# Minibinder design against a Stramenopiles HSP70

The target is an HSP70 chaperone from Stramenopiles, possibly a single domain of the protein.

Target sequence: MAAVEGESIGIDLGTTYSCVGVWQNDRVEIIANDQGNRTTPSYVAFTETERLIGDAAKNQVAMNATNTVFDAKRLIGRRYTDPAVASDKKHWPFHVVEGPGGKPTIEVSFKGEKKQFAPEEISSMVLVKMKEIAEAYLGKEGLVLLAPC

Starting binder, 93 residues: GVEELLEELKNAKSKKEFQRIAKKIARAVRNDPNVILVVQKDEEDDGTYRYGLFYVRIDEDGDIDAEYADFIGEDDDFPSFVELVFSDDDDDQ

Computed backbone of the complex, before any changes:
């Protein structure tokens, strides 16, 4: 069994911000994203043409509030009828509806069509972005992810 | 395979069982560049802890297929949940 050496990355998927670090020896070195920031907003935005993640998503929220999703982690593992979901969704500009199995589901307009996403799908888009940040820094693909750091 | 392990993970009834299955998943996918595996331990408001796993597969078109499982239980002051899942020890062998 080969040991994991020098290619491990750690992701802290926060409710509002996420970060990624390279695990070398017994410590994590936090990596700046493509904007030079050590944290990345846990934001995903859907537009007429594309999906935006992180800083790009947050930067356009004023012009695209109903299709810019954040706080998705607060919905993961919950039922739509959970009082916490009812309370939280009052503060969000994006739509949260009841999906299959009574799960909270995020509804947006993407490329001119209504689309529904599970909260873990939204959060996973942020995870992919964090992995891409680490891989750009390392110049190669990392395979083992650890969070939180 | 991994699909079977993910189903077992969703049905785990203890933190230890959850960690054991999560470790098997981590070993099964450790060299797959199309899979992101993240484990988390978060404190809940009532002093219990949520131990979660995201399994994320990226297809060739860049589309994301995600699975999530968690277990809520007591804190454990032995090695962290993360270290146990990703350790390279040979408990299984």
């Amino acid at each position: 069994m080969a040991a994991v050496e020098g290619e491990s990355i750690g992701i802290d998927l926060g409710t509002t911000y996420s970060c990624v670090g390279v695990w070398q020896n017994d410590r994590v070195e936090i990596i700046a994203n493509d904007q030079g920031n050590r944290t990345t907003p846990s934001y995903v935005a859907f537009t007429e043409t594309e999906r935006l993640i992180g800083d790009a998503a947050k930067n356009q929220v004023a012009m695209n509030a109903t299709n810019t999703v954040f706080d998705a982690k607060r919905l993961i593992g919950r039922r739509y009828t959970d009082p916490a979901v009812a309370s939280d969704k009052k503060h969000w500009p994006f739509h949260v509806v009841e999906g299959p199995g009574g799960k909270p589901t995020i509804e947006v307009s993407f490329k001119g069509e209504k689309k529904q996403f599970a909260p873990e799908e939204i959060s996973s888009m942020v995870l992919v972005k964090m992995k891409e940040i680490a891989e750009a820094y390392l110049g190669k693909e990392g395979l083992v992810l650890l969070a939180p750091c | 395979g991994v699909e079977e392990l993910l189903e077992e993970l969703k049905n785990a009834k203890s933190k230890k069982e959850f960690q054991r299955i999560a470790k098997k998943i981590a070993r099964a996918v450790r060299n797959d560049p199309n899979v992101i595996l993240v484990v988390q331990k978060d404190e809940e408001d009532d002093g219990t802890y949520r131990y979660g796993l995201f399994y994320v597969r990226i297809d060739e078109d860049g589309d994301i297929d995600a699975e999530y499982a968690d277990f809520i239980g007591e804190d454990d002051d032995f090695p962290s949940f993360v270290e146990l899942v990703f350790s390279d020890d040979d408990d299984d062998q």

The site combines a helical face running from target E120 to K131, strand residues I11–L13 and L146, and a basic stretch from K73 to R78 that includes the I76–G77 loop. The binder initially meets it mainly with three strands. Nothing here is measured: all structures and outcomes are computational predictions.

Each variant is compared with the template, the best design so far. Mutations always refer to the binder.

## 1. I36L/A66L/D88L

This variant scores far below the starting design and yields no reliable pose. In the template, binder I36 on the first strand rests against target L127, V128, K131 and L145. Binder A66 on the third strand grazes target E120 and S124, while the binder's loop residue D88 makes no lasting contact. Either strand leucine might fit poorly, but the mutations cannot be separated.

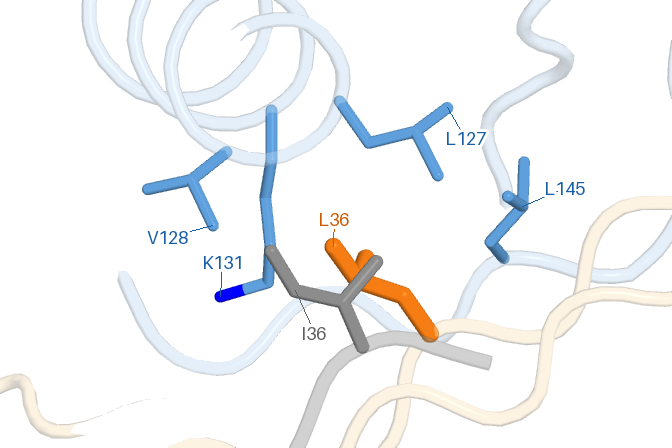
I36L beside target L127, V128, K131 and L145, with the old side chain gray, the new one orange and target residues blue. Dashes in these pictures mark polar contacts in a single prediction; a bond that most other predictions lack is treated as absent in the text.

## 2. V38E

V38E is far superior by the score and becomes the template. The first-strand valine lies against target L127 and L145. Glutamate keeps only the L127 contact, and binder R50 gains one with target G77. These changes do not explain so large a gain, though glutamate may suit a spot where its methylenes can cover a leucine while its tip reaches toward the target's strand backbone.

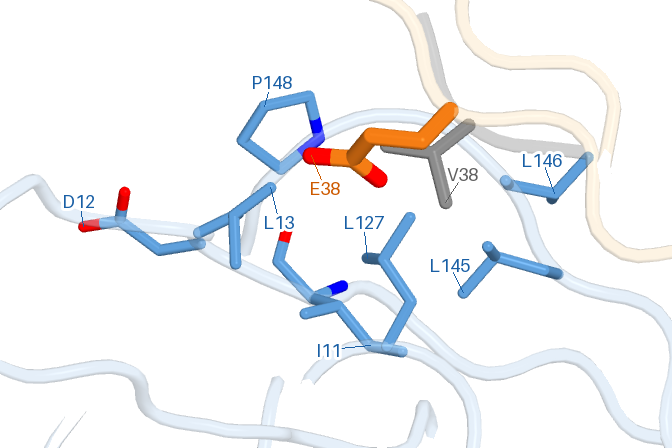
V38E with target I11–L13, L127, L145, L146 and P148.

## 3. D70S/F71I

The pair scores below the template. Binder D70, on the third strand, only brushes target G77, and neither S70 nor either residue at loop position 71 holds a contact. Elsewhere, binder Q40 loses its hydrogen bond to the target L13 backbone, and binder I36 and R50 leave target L145 and G77. New packing by binder A66 and Y68 apparently fails to compensate, suggesting an indirect effect on how the sheet sits.

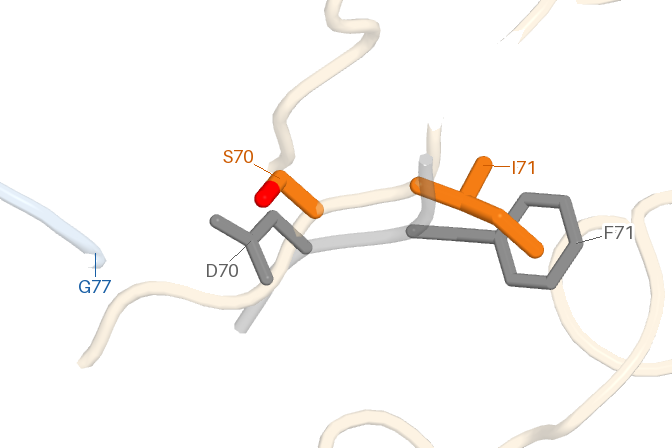
D70S/F71I near target G77.

## 4. Q40L/A66P/S80E

This combination scores above the template, and all three mutations join V38E. On the first strand, Q40L trades a hydrogen bond to the target L13 backbone for nonpolar contact with target I76, and binder E38 takes over the L13 bond. P66 settles against target E120 and E121, which alanine only grazed. Position 80, in the binder's third helix, stays clear of the target.

Binder D42 also switches its salt bridge from target K73 to R78, and binder R50 bonds to the target I76 backbone. Added packing with the L13 bond preserved is a plausible explanation, although no single mutation can be credited.

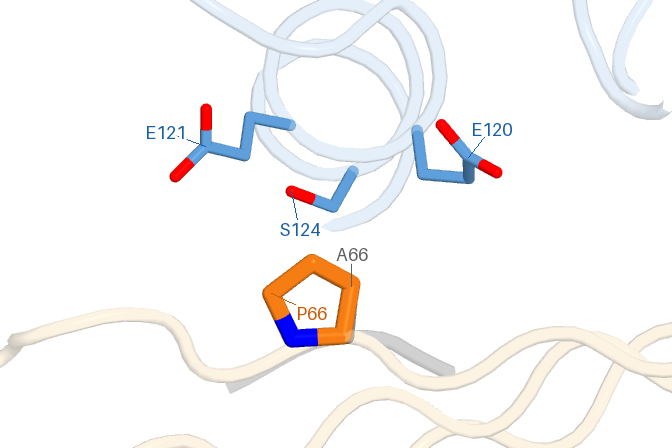
A66P with target E120, E121 and S124.

## 5. R30G/P33E/E38R

By the score, this variant is far inferior, and its placement on the target is uncertain. Binder loop residue R30 has no stable contact to lose, but the backbone of nearby P33 bonds to target K131. Replacing proline and adding glycine could loosen that loop. E38R also puts a long cation in place of the acceptor for the target L13 backbone. Either change could matter.

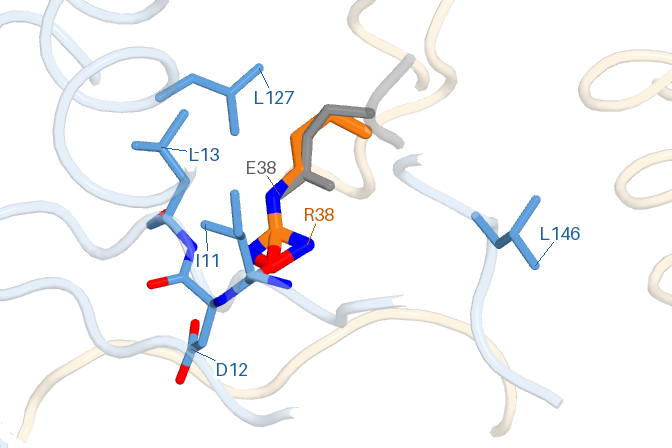
E38R with target I11–L13, L127 and L146.

## 6. R30K/E38N

R30K/E38N scores below the template. Binder K30 just reaches target V144 and L146. N38 bonds to the backbone of target I11 instead of L13 and contacts target L127 and L145. Binder L40 gains contact with target L13, while binder R50 stops packing against target R78. Glutamate's reach or charge may fit better than the shorter amide, though R30K confounds the comparison.

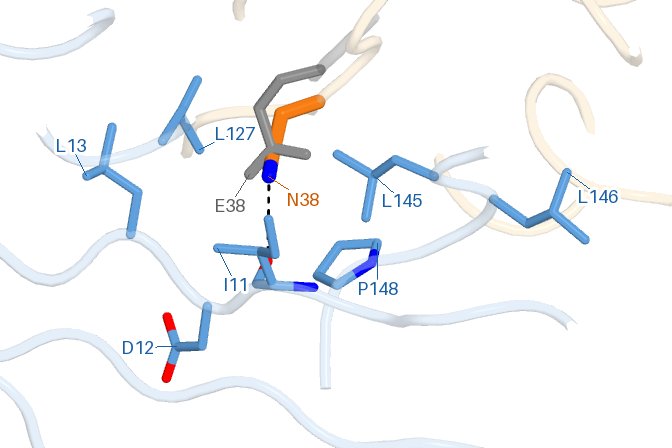
E38N with target I11–L13, L127, L145, L146 and P148.

## 7. P33W/D42S/F54Y

The variant falls far below the template in score, with no dependable pose. It replaces the binder proline that bonds to target K131 and removes binder D42's salt bridge to target R78. It also adds a hydroxyl to second-strand F54, which nestles among target L13, I76, E120, S123, S124 and L127. With three contact sites disturbed together, the cause remains open.

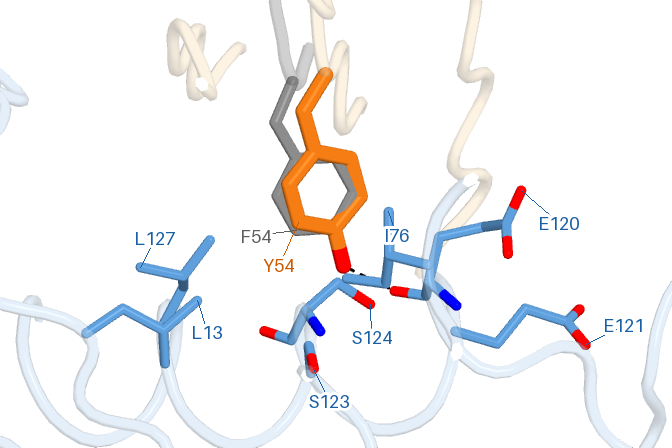
F54Y with target L13, I76, E120, E121, S123, S124 and L127.

## 8. R30M/I36L/V39L

These mutations give a design far inferior by the score. Binder L36 keeps isoleucine's partners and adds target L145, M30 skims target V144–L146, and position 39 makes no steady contact before or after. Binder K41 gains a backbone bond to target K73.

However, the P33–K131 bond, L40–I76 packing and D42–R78 salt bridge (binder residue first) all disappear, and binder E38 approaches the like-charged target D12. Both variants containing I36L fare badly, perhaps because β-branched isoleucine better supports the strand, but neither isolates it.

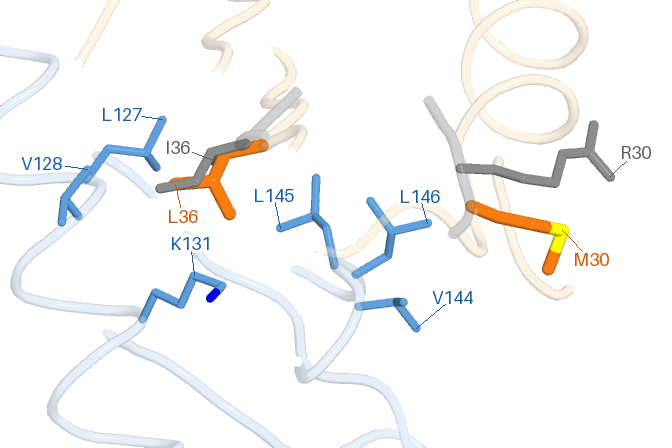
I36L and R30M with target L127, V128, K131 and V144–L146.

## 9. I58P/Y68R

This pair scores far below the template and cannot be placed with confidence. Binder I58, on the second strand, normally covers target V128, while third-strand Y68 lies on target I76 and G77. Proline removes a backbone NH and may distort the sheet, and arginine replaces an aromatic ring with positive charge near a basic stretch of the target.

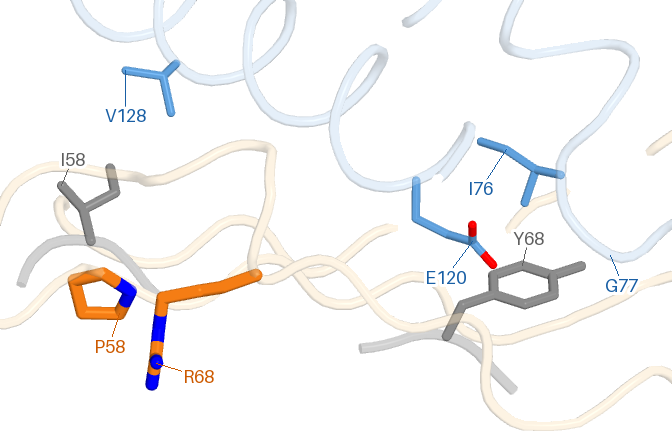
Y68R and I58P, laid onto the template's pose, with target I76, G77, E120 and V128.

## 10. R50Y/P66K

R50Y/P66K is far inferior by the score. Second-strand R50 bonds to the target I76 backbone and lies along target G77 and R78, despite the like charge. Tyrosine retains only a faint R78 contact. Binder K66 still touches target E120 and E121 but forms no salt bridge, and binder I64 leaves target V128. Losing arginine's hold on the loop is a likely cost, though the lysine may contribute.

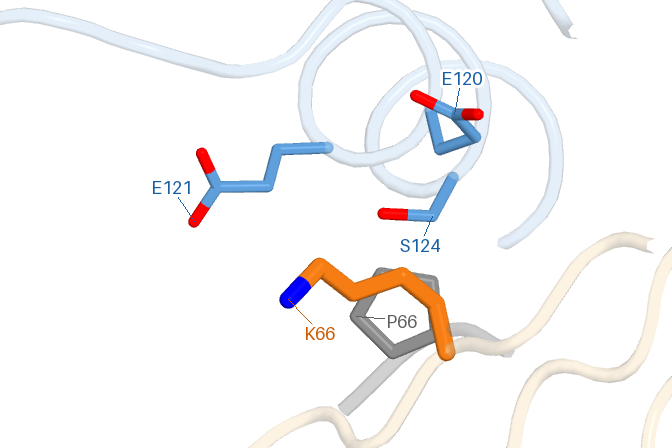
P66K with target E120, E121 and S124.

## 11. E44D/F54Y/F78W

This variant scores far below the template. Binder D44 preserves glutamate's salt bridge to target R78, and position 78 in the binder's third helix remains out of contact. Y54 keeps most of phenylalanine's packing and bonds to the backbone of target E120 and S124. Meanwhile, binder R50 loses its bond and packing along target I76–R78. As in variant 10, that loss accompanies a large drop, and the new hydrogen bonds do not appear to offset it.

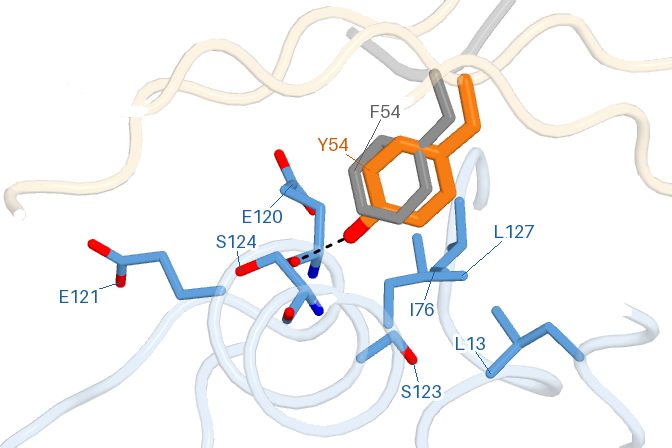
F54Y with target L13, I76, E120, E121, S123, S124 and L127.

## 12. D42R/F54L

D42R/F54L is superior by the score, and both mutations enter the template. First-strand R42 gives up aspartate's salt bridge to target R78, instead lying against target K73 and bonding to the target I76 backbone. L54 only lightly touches the pocket that phenylalanine filled, and binder F86 leaves target L146.

Binder L40 and K41 now engage target K73 through packing and a backbone bond, respectively, and binder D45 forms a salt bridge with target R74. The smaller residue at 54 may let the first strand settle against this stretch, but its effect cannot be separated from that of D42R.

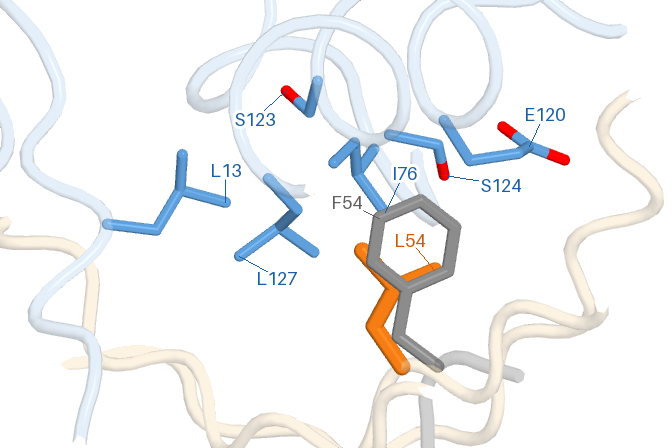
F54L with target L13, I76, E120, S123, S124 and L127.

## 13. L40D

L40D scores below the template. Leucine contacts target K73 and I76, whereas aspartate keeps K73, adding a salt bridge, but leaves I76. The pose shifts, and binder E38 also pairs with target K73, abandoning the L13 backbone. The binder K41 bond to target K73 and the binder D45 bridge to target R74 are lost too. The new charge seems to pull the strand out of a better arrangement.

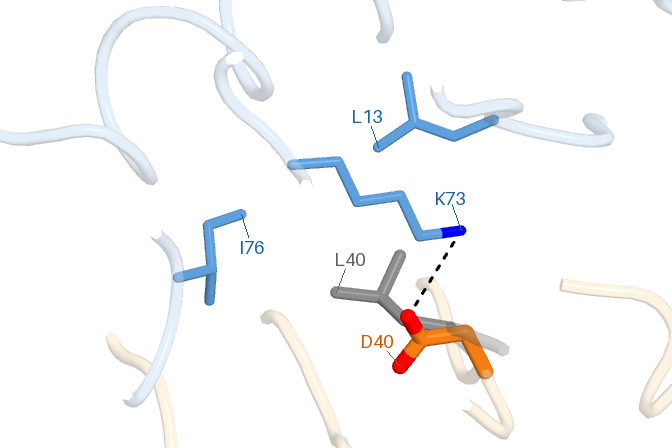
L40D with target L13, K73 and I76.

## 14. R30V/N31M

By the score, this pair is inferior to the template. Neither original binder loop residue has a persistent contact. V30 grazes target V144, M31 grazes target E5, G6 and V144, and binder L40 loses target K73. The added nonpolar side chains probably bury too little surface to help, although the contacts give no clear cause for the decline.

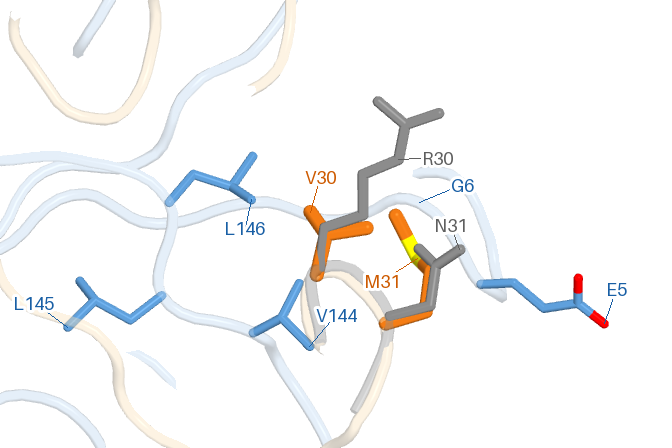
N31M and R30V with target E5, G6 and V144–L146.

## 15. Y68T

Y68T scores far below the template. Tyrosine spans target I76 and G77, while threonine keeps I76 and touches target E120 but loses G77. Binder L40 and R42 both leave target K73, and R42 moves against the like-charged target R78. This single mutation suggests that the broad ring both covers the loop and helps position the first strand.

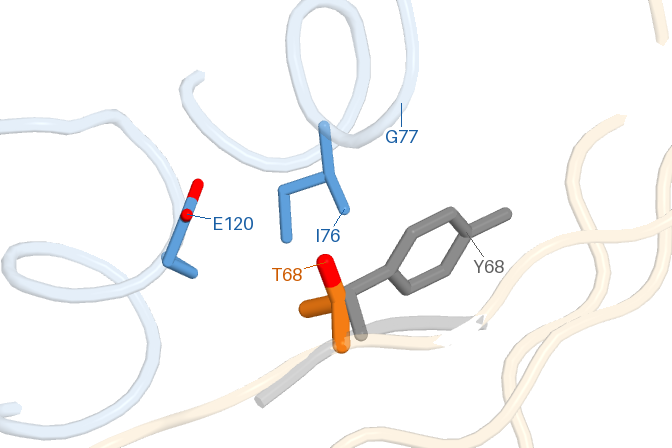
Y68T with target I76, G77 and E120.

## What the target wants from a binder

The best design is variant 12, carrying V38E/Q40L/D42R/F54L/A66P/S80E. It scores far above the start, and its interface is predicted with confidence.

Final sequence: GVEELLEELKNAKSKKEFQRIAKKIARAVRNDPNVILEVLKREEDDGTYRYGLLYVRIDEDGDIDPEYADFIGEDDDFPEFVELVFSDDDDDQ

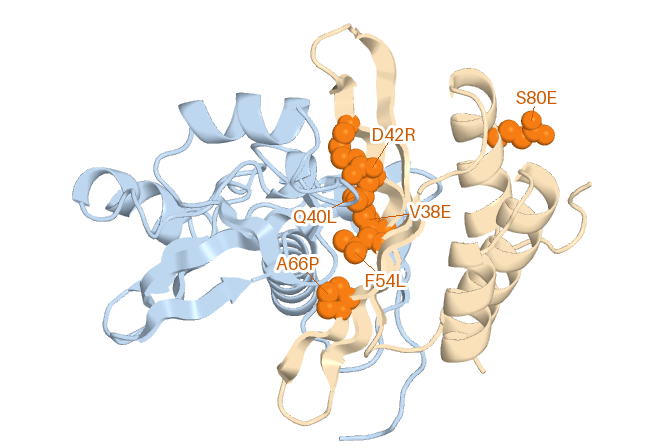
The final complex, with the target pale blue, the binder pale orange and side chains that differ from the start as orange spheres.

The predictions favor a largely nonpolar sheet against the target helix: binder I36, V56, I58 and I64 cover target S124, M125, L127, V128 and K131, with compact P66 beside target E120 and E121. Binder P33 bonds to target K131, and binder V82 and F86 rest on target P148.

Single mutations give the firmest preferences: glutamate over valine at binder position 38, where it ultimately bonds to the target L13 backbone, leucine over aspartate at 40, and tyrosine over threonine at 68. Combined mutations support arginines at binder 42 and 50 that bond to the target I76 backbone, with leucine at 54. Acidic binder E44 and D45 supply salt bridges to target R78 and R74.

The predictions argue against shrinking binder Y68 or trading packing at 40 for a salt bridge. I36L, F54Y, I58P and replacements of binder R30, P33 or R50 also warrant caution, though all appear only in combinations. Charge matching alone is a poor guide here, since the favored design holds the target's basic stretch largely through backbone bonds and packing.